Reshaping a nanobody against an AbiEi family antitoxin domain

The surface this binder covers is a short stretch of strand with exposed backbone, flanked by helices and loops that carry a mix of nonpolar, polar and charged residues. It belongs to a type IV toxin-antitoxin system AbiEi family antitoxin domain-containing protein from Olsenella, and the binder is a 120-residue nanobody (VHH). None of these binders has been made or tested; structures and binding effects alike are computed.

Target sequence: MKALDALNITDDLAASQRGLLTSAQAHAAGVGRMELSRLAASGHLERIARGVYRASGAPSMREEAVWAAWLSMDPGVMSYDRDPLACAVSHNTAAWLMGLGELEPEPVTLTCPARRQVAARGIRTVRAELQPAEVATVGGLPCTTAARAVADLISSGEDISLVAAVLRDALDAGLVQDEAVLRDRIDALGPKRGIRRGGVALEHDAGEGLTWRRRSLRQRSSTAP

Starting binder: QVQLQESGGGLVQPGGSLRLSCAASGSTSRITAMGWYRQAPGKQREQVATIFNDGKREYADSVKGRFTISRDNAKNTVYLQMNSLKPEDTAVYYCNAEERFNDIIELHSWGQGTQVTVSS

In silico complex, binder last:
């Protein structure tokens, strides 16, 4: 294969995936390991993670590490051929991607109903079911909704004040479509964490920021100077 | 808060036709696309057809030439005309609406689904 042909193929693959491609995708398109190595050595590709490259003409993006992690979950399948329900960005990473709260994006956390084997530091997989209504598209990635992300963070034992910040930002942004359903879910999750009053504690400790306490906050607001 | 109501499913013989309807109500101003997905038992939910606000249409390869998506903008309703139906088209068909919330967040709303069964 001529070097120009390999470059054109990798550029075409990357064009549909925010400038990224995997070694497996390149191999399926006829670009072998030697050709990838030469493209990387010559500066036409940049290796950004194990088996994941950026085409040098593509700008880097804020969510690049999240894209790379997501691509690595099924590296032979192009992004547009993937089932959003098979693997979605979740927990801390979903909150970060949506700009909610103060959580760090690492470890890059993905929820996949089927078991996944991941041999990469900085990537965490969670085995859980995803309903179609719980998955949005954020930055081109399948990502849980804000409501699901809050529930996930509670279930995984995240710091309640950090979760409250995510919830407050989600409510303020209008990203929670059914507050009563989310509240019921949060209340059910408290006992499962061994915190029998987790839902009440979240309301009390972060009440000034939580929207479903707006009747109480509105009453305080209407009597405030 | 987009609410989607599907109708038109049912039992039909191979080679037959059905027309599915999906009416969107509630806060519809952010809808950028509407369409249909389907899921057979034990299989992944797959895109069938999508119509975008600019009028572009997308179809799964397995239904091209047999299915037609259309939209009545006045009624916020999309239709799926399904012709030359085959047993492999048997599935629950879900209406989908895509809402652009901001530059990076797109939300998906789903109907409850309507069963289409193709058998003799």
């Amino acid at each position: 294969m001529k070097a120009l042909d390999a470059l054109n193929i990798t550029d075409d693959l990357a064009a549909s995936q925010r400038g990224l491609l995997t070694s497996a995708q390149a191999h399926a398109a006829g670009v072998g390991r030697m050709e990838l190595s030469r493209l990387a050595a010559s500066g036409h590709l940049e290796r950004i993670a194990r088996g994941v490259y950026r085409a040098s003409g593509a700008p880097s993006m804020r969510e690049e590490a999240v894209w790379a992690a997501w691509l690595s979950m099924d590296p032979g399948v192009m992004s547009y051929d993937r089932d959003p329900l098979a693997c979605a960005v979740s927990h801390n990473t979903a909150a970060w991607l949506m700009g909610l709260g103060e959580l760090e994006p690492e470890p890059v956390t993905l929820t996949c109903p089927a078991r996944r084997q991941v041999a990469a530091r900085g990537i965490r997989t969670v085995r859980a079911e995803l309903q179609p209504a719980e998955v949005a598209t954020v930055g081109g990635l399948p990502c849980t909704t804000a409501a699901r992300a809050v529930a996930d963070l509670i279930s995984s034992g995240e710091d309640i004040s950090l979760v409250a910040a995510v919830l407050r930002d989600a409510l303020d942004a209008g990203l929670v479509q059914d507050e009563a359903v989310l509240r019921d879910r949060i209340d059910a999750l408290g006992p499962k964490r061994g915190i029998r009053r987790g839902g009440v504690a979240l309301e009390h400790d972060a009440g000034e920021g939580l929207t479903w306490r707006r009747r109480s906050l509105r009453q305080r607001s209407s009597t405030a100077p | 808060q987009v609410q989607l109501q599907e109708s038109g499913g049912g039992l039909v013989q191979p080679g037959g036709s059905l027309r599915l309807s999906c009416a969107a109500s509630g806060s519809t101003s952010r809808i950028t696309a509407m369409g249909w997905y389907r899921q057979a038992p034990g299989k992944q939910r797959e895109q069938v057809a999508t119509i975008f606000n600019d009028g572009k249409r997308e179809y799964a390869d397995s239904v091209k030439g047999r299915f037609t998506i259309s939209r009545d903008n006045a009624k916020n309703t999309v239709y799926l005309q399904m012709n030359s139906l085959k047993p492999e088209d048997t599935a629950v068909y879900y209406c989908n609406a895509e809402e652009r919330f901001n530059d990076i967040i797109e939300l998906h709303s789903w109907g409850q689904g309507t069963q289409v069964t193709v058998s003799s």

Numbering runs sequentially along each chain, not by an antibody scheme. In the starting model, most contacts come from the binder's CDR3 loop, which lies along the target strand spanning Val135 to Val138. From the binder's framework, Gln44 rests on target Asp83, while Arg45 and Trp110 rest on target Pro132. Each trial alters the running best, initially the starting design, and is compared with it.

Q: Trial 1 combines Glu106Asp and Leu107Asp in CDR3. Is the pair predicted to be beneficial, detrimental or neutral?

A: Strongly detrimental, and neither change is kept. Binder Glu106 forms a backbone-to-backbone hydrogen bond with target Thr137, and Leu107 grazes target Ala136 and Gln177. The variant cannot be placed reliably on the target. Trading leucine for a charge beside nonpolar surface may be costly, but the two effects cannot be separated.

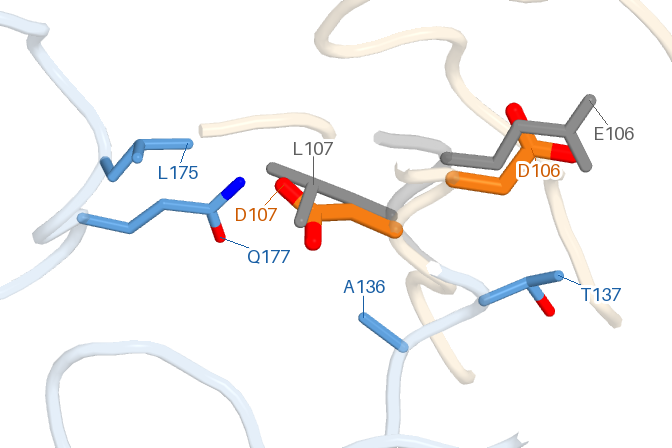
Glu106Asp and Leu107Asp laid onto the earlier pose, with old side chains gray, new ones orange, and target Ala136, Thr137, Leu175 and Gln177 blue. In every panel, a dashed line is a polar contact in that particular model; only those that persist from model to model count as bonds in the text.

Q: Following Ile105Thr in trial 2, how does predicted binding compare with the running best?

A: It is far worse, so isoleucine stays. This CDR3 residue nestles against target Met98, Val138 and Leu175, whereas the threonine variant has no dependable pose. Threonine is also branched, but smaller and polar, and probably cannot satisfy this hydrophobic patch.

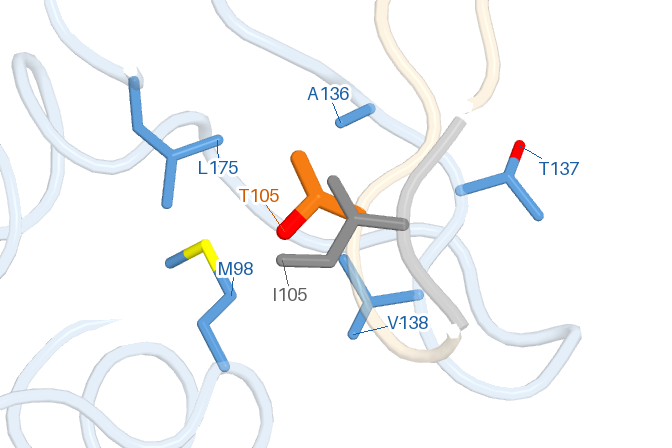
Ile105Thr laid onto the earlier pose, near target Met98, Val138 and Leu175.

Q: Trial 3 makes Ile105Phe. True or false: the variant and the running best are predicted to bind about equally?

A: False; the variant is predicted to bind far worse and is dropped. Isoleucine's fit against target Met98, Val138 and Leu175 again gives way to an uncertain placement. Phenylalanine is amply hydrophobic, which suggests that the patch also selects for size and shape.

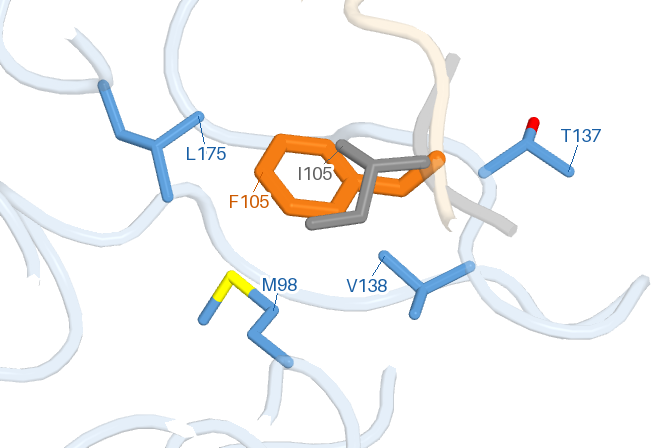
Ile105Phe with target Met98, Thr137, Val138 and Leu175.

Q: In trial 4, do Phe101Tyr and Ile105Met together impair predicted binding?

A: Yes, severely, and both are discarded. In CDR3, Phe101 lies against target Ala173, Gly174 and Leu175; tyrosine hydrogen-bonds to the Gly174 backbone and touches Leu175 and Gln177. Binder Met105 keeps target Leu175 and reaches Ala136, but gives up Met98 and Val138. Binder Ile104 also loses its backbone hydrogen bond to target Gly139. The loop appears less well seated, though neither change can be blamed alone.

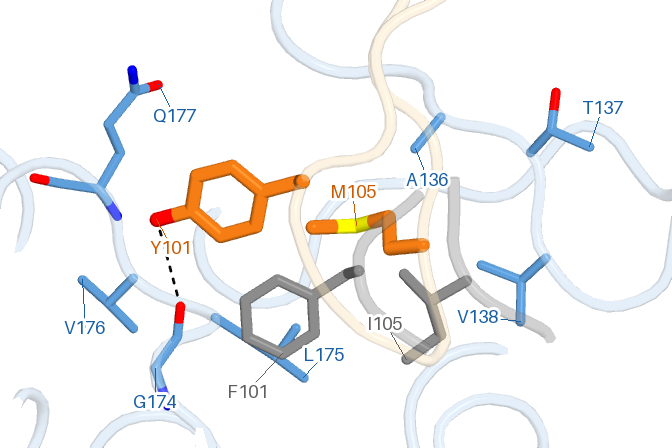
Phe101Tyr and Ile105Met with target Ala136, Val138, Gly174, Leu175 and Gln177.

Q: Is the Ile104Phe variant of trial 5 predicted to be a stronger binder than the running best?

A: Yes, stronger in the prediction, and it becomes the running best. Isoleucine at this CDR3 position touches target Val138 and bonds through its backbone to Gly139. Phenylalanine preserves both interactions and adds packing against target Glu63, Leu97 and Gly139. The broad ring likely covers surface that isoleucine cannot reach.

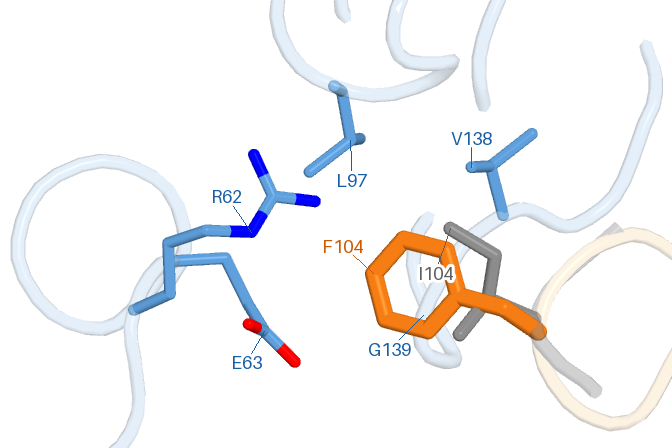
Ile104Phe with target Arg62, Glu63, Leu97, Val138 and Gly139.

Q: Trial 6 introduces Lys56Arg and His108Tyr. Compared with the running best, has predicted binding improved?

A: Yes, it has, and both changes carry forward. Binder position 56, in CDR2, makes no lasting target contact with either side chain. In CDR3, His108 rests on target Ala136 and hydrogen-bonds to Thr137; tyrosine does the same and also packs against Thr137. That extra packing is a plausible explanation, although this trial does not isolate it.

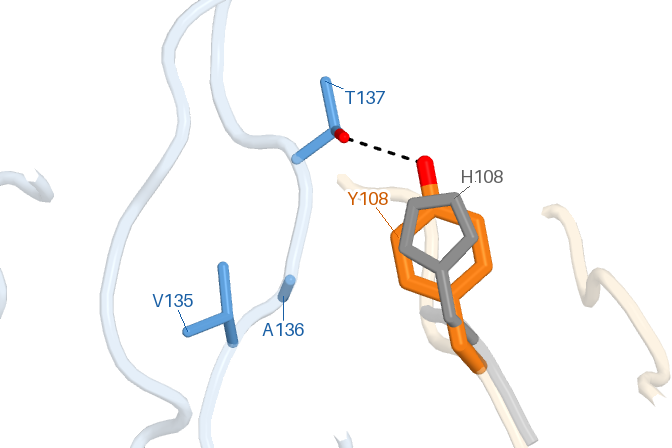
His108Tyr with target Val135, Ala136 and Thr137.

Q: Which label fits the predicted effect of Glu106Lys in trial 7: beneficial, detrimental or neutral?

A: Beneficial, and lysine joins the running best. Both residues make the same backbone hydrogen bond with target Thr137, so the contacts do not explain the gain. Reversing the charge may help at longer range, but no salt bridge appears.

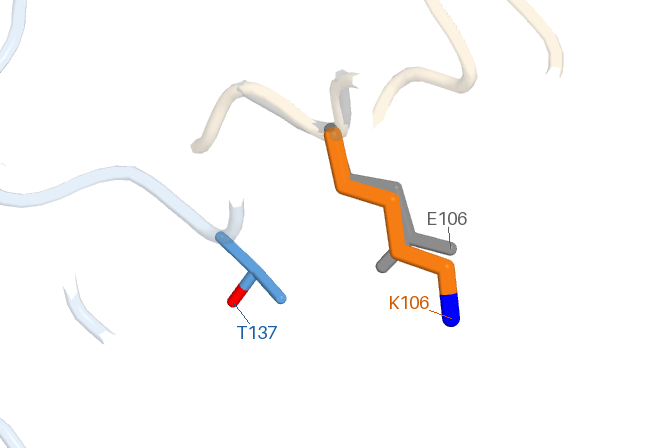
Glu106Lys with target Thr137.

Q: After Arg100Lys in trial 8, how does modelled binding compare with the running best?

A: It is comparable, and arginine stays. Neither residue at this CDR3 position engages the target consistently, and the swap conserves the positive charge.

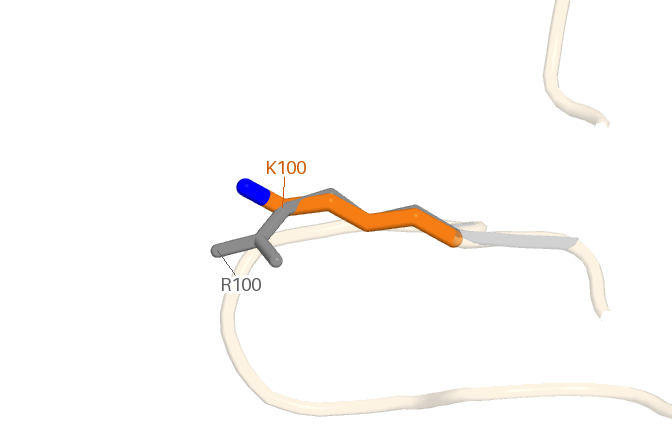
Arg100Lys, with no target residue close enough to draw.

Q: Trial 9 makes Phe101Ile. True or false: it is expected to bind about as well as the running best?

A: True, and phenylalanine is retained. In the running best, Phe101 touches target Gly174 and Leu175; isoleucine keeps only Leu175. Elsewhere, binder Gln1 gains contact with target Asp178, and binder Arg30 hydrogen-bonds to the Gly174 backbone. These additions may offset the missing ring.

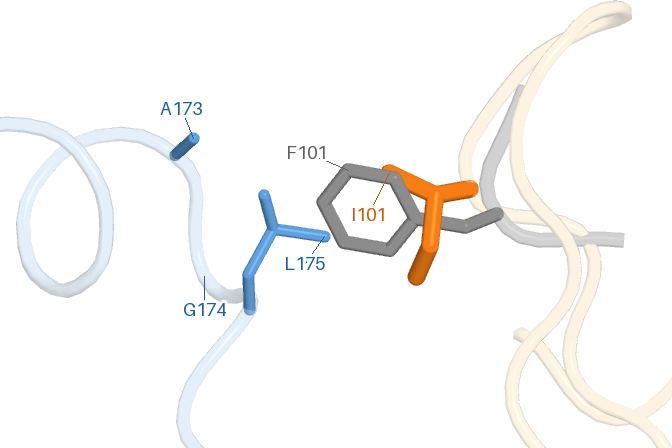
Phe101Ile with target Ala173, Gly174 and Leu175.

Q: Does Thr32Ser, in trial 10, impair predicted binding?

A: No, it is left intact, and the running best is unchanged. This CDR1 position has no stable target contact before or after, so losing a methyl group presumably matters little.

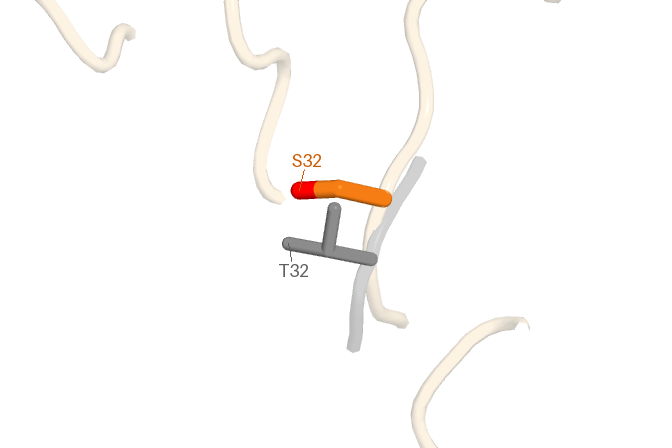
Thr32Ser, with no target residue within drawing range.

Q: Trial 11 pairs Phe101Val with Ile105Met. Is this predicted to be a stronger binder than the running best?

A: No, it is predicted to be much weaker and is set aside. Binder Val101 loses target Gly174 and Leu175 and only brushes Met98. Binder Met105 meets target Leu97 and Met98, leaving Val138 and Leu175. The binder shifts, and its Leu107 loses the contact with Leu175 that it has in the running best. Both variants containing Met105 fare badly, which casts suspicion on methionine, but each also alters position 101.

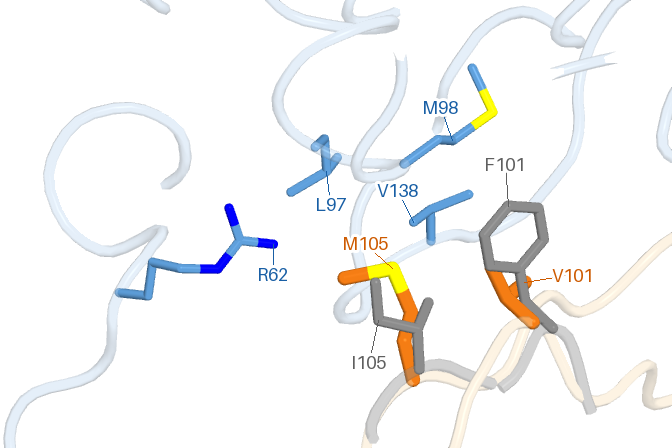
Phe101Val and Ile105Met, with the old binder laid onto the variant's pose, near target Arg62, Leu97, Met98 and Val138.

Q: Compared with the running best, does Phe104Thr in trial 12 improve predicted binding?

A: No, it declines, so phenylalanine stays. Threonine retains the backbone hydrogen bond to target Gly139 but loses the ring's packing against Glu63, Leu97, Val138 and Gly139. Binder Leu107 also comes off target Leu175. The backbone bond alone seems unable to replace a large nonpolar side chain.

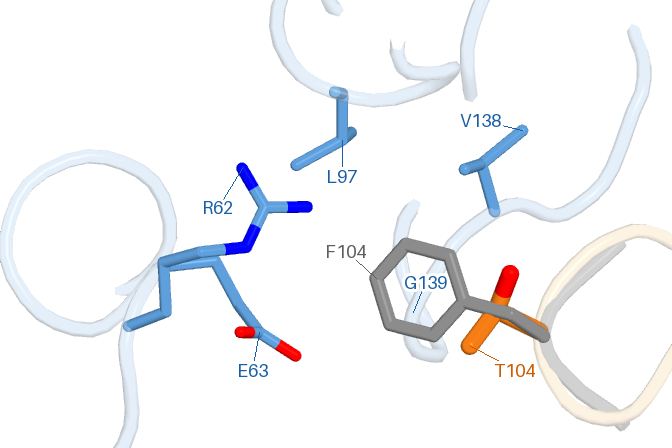
Phe104Thr with target Glu63, Leu97, Val138 and Gly139.

Q: Trial 13 makes Asp103Arg and Phe104Arg. Is the predicted effect beneficial, detrimental or neutral?

A: Detrimental, and neither is kept. CDR3 position 103 has no persistent target contact in either form. Arg104 keeps the backbone bond to target Gly139 and adds a hydrogen bond to the Leu97 backbone, but sacrifices the ring's packing and brings positive charge near target Arg62. Binder Leu107 again loses target Leu175. Lost packing and repulsion are likely causes, though Arg103 may contribute.

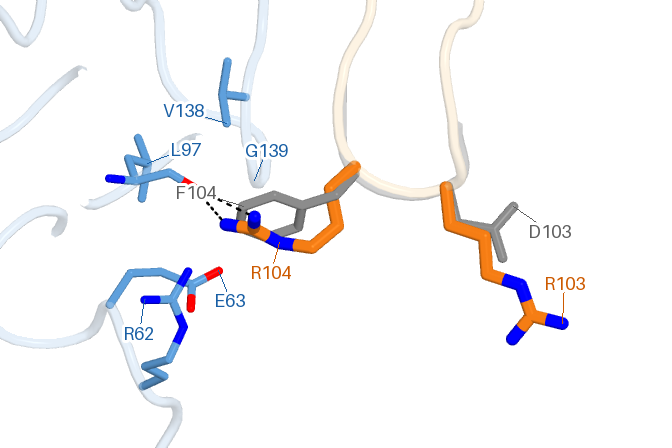
Asp103Arg and Phe104Arg with target Arg62, Glu63, Leu97 and Gly139.

Q: Following Ser109Phe in trial 14, how does computed binding compare with the running best?

A: It is about the same, and serine stays. Near the end of CDR3, serine skims target Gln177, while phenylalanine packs against it. Covering a flexible polar residue probably offers little hydrophobic reward.

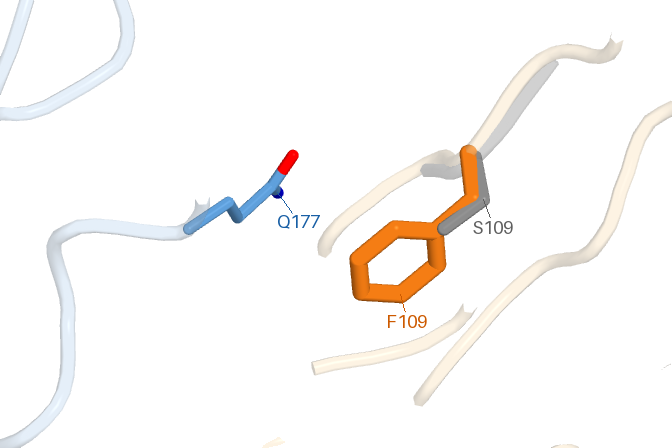
Ser109Phe with target Gln177.

Q: Trial 15 makes Ile105Tyr. True or false: predicted binding roughly matches the running best?

A: False; it is far worse, and the change is rejected. Tyrosine keeps isoleucine's partners, target Met98, Val138 and Leu175, and adds Ala136. However, binder Phe101 loses target Gly174, Leu107 loses Leu175, and Trp110 loses its contact with Ala133. The bulky ring seems to fit at its neighbors' expense, consistent with the result for phenylalanine here.

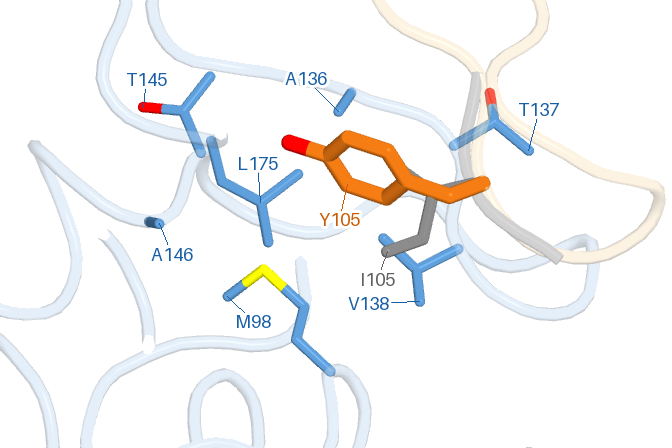
Ile105Tyr with target Met98, Ala136, Val138 and Leu175.

Q: Does Phe104Pro, in trial 16, impair modelled binding?

A: Yes, greatly, and the running best stands. Proline retains neither phenylalanine's packing nor its backbone bond to target Gly139. The binder moves, separating its Phe101 from target Gly174 and its Trp110 from target Ala133. Proline lacks an amide hydrogen and restricts the backbone, which may explain why it costs more than threonine.

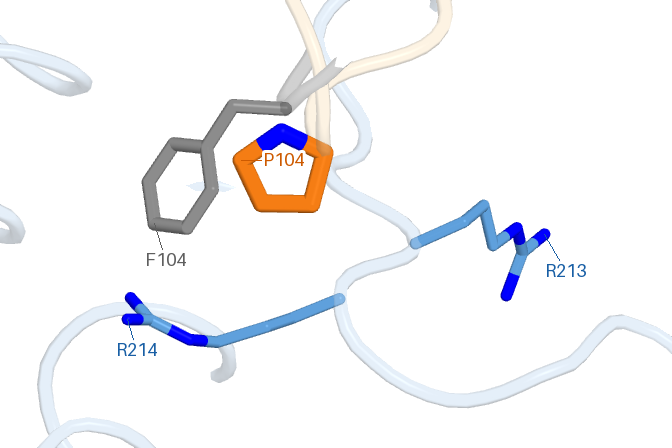
Phe104Pro, with the old binder laid onto the variant's pose, near target Arg213 and Arg214.

Q: Is the Tyr108Ile variant of trial 17 expected to bind more strongly than the running best?

A: No, it is expected to bind far more weakly, and tyrosine stays. Tyr108 lies over target Ala136 and Thr137 and hydrogen-bonds to Thr137; with isoleucine, no trustworthy pose emerges. Since histidine and tyrosine are both accommodated, a flat ring with a polar group may suit this strand better than a branched aliphatic side chain.

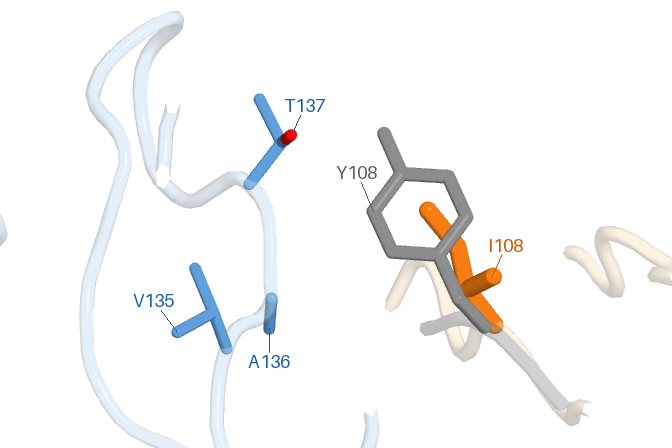
Tyr108Ile laid onto the earlier pose, near target Val135, Ala136 and Thr137.

The overall best design carries Lys56Arg, Ile104Phe, Glu106Lys and His108Tyr. It is predicted to bind far better than the start, and its interface is modelled with confidence.

Final binder: QVQLQESGGGLVQPGGSLRLSCAASGSTSRITAMGWYRQAPGKQREQVATIFNDGRREYADSVKGRFTISRDNAKNTVYLQMNSLKPEDTAVYYCNAEERFNDFIKLYSWGQGTQVTVSS

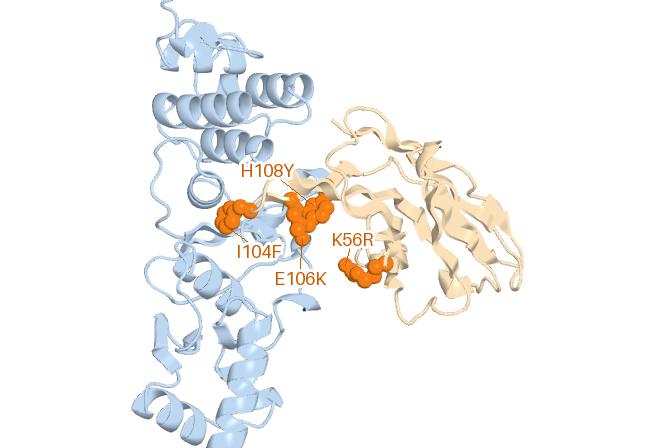
The whole final complex, with the target pale blue, the binder pale orange and side chains that differ from the start as orange spheres.

The predictions favor a CDR3 held by backbone hydrogen bonds from binder positions 104 and 106 to target Gly139 and Thr137. Position 104 does best with phenylalanine, reaching toward target Glu63 and Leu97. Position 105 prefers isoleucine against target Met98, Val138 and Leu175. Lysine is favored over glutamate at 106, and a hydrogen-bonding ring such as tyrosine suits 108. Nonpolar residues at 101, either phenylalanine or isoleucine, and leucine at 107 cover target Leu175. Around this core, binder Gln1 and Gln44 hydrogen-bond to target Gln177 and Asp83, respectively, while Arg45 and Trp110 rest on target Pro132.

The predictions disfavor threonine or aromatic rings at binder position 105, threonine and especially proline at 104, and isoleucine at 108. Methionine at 105, arginines at 103 and 104, and aspartates at 106 and 107 also warrant caution, though that evidence comes only from paired changes. Added contact appears most useful when it leaves the loop's backbone bonds and neighboring packing in place.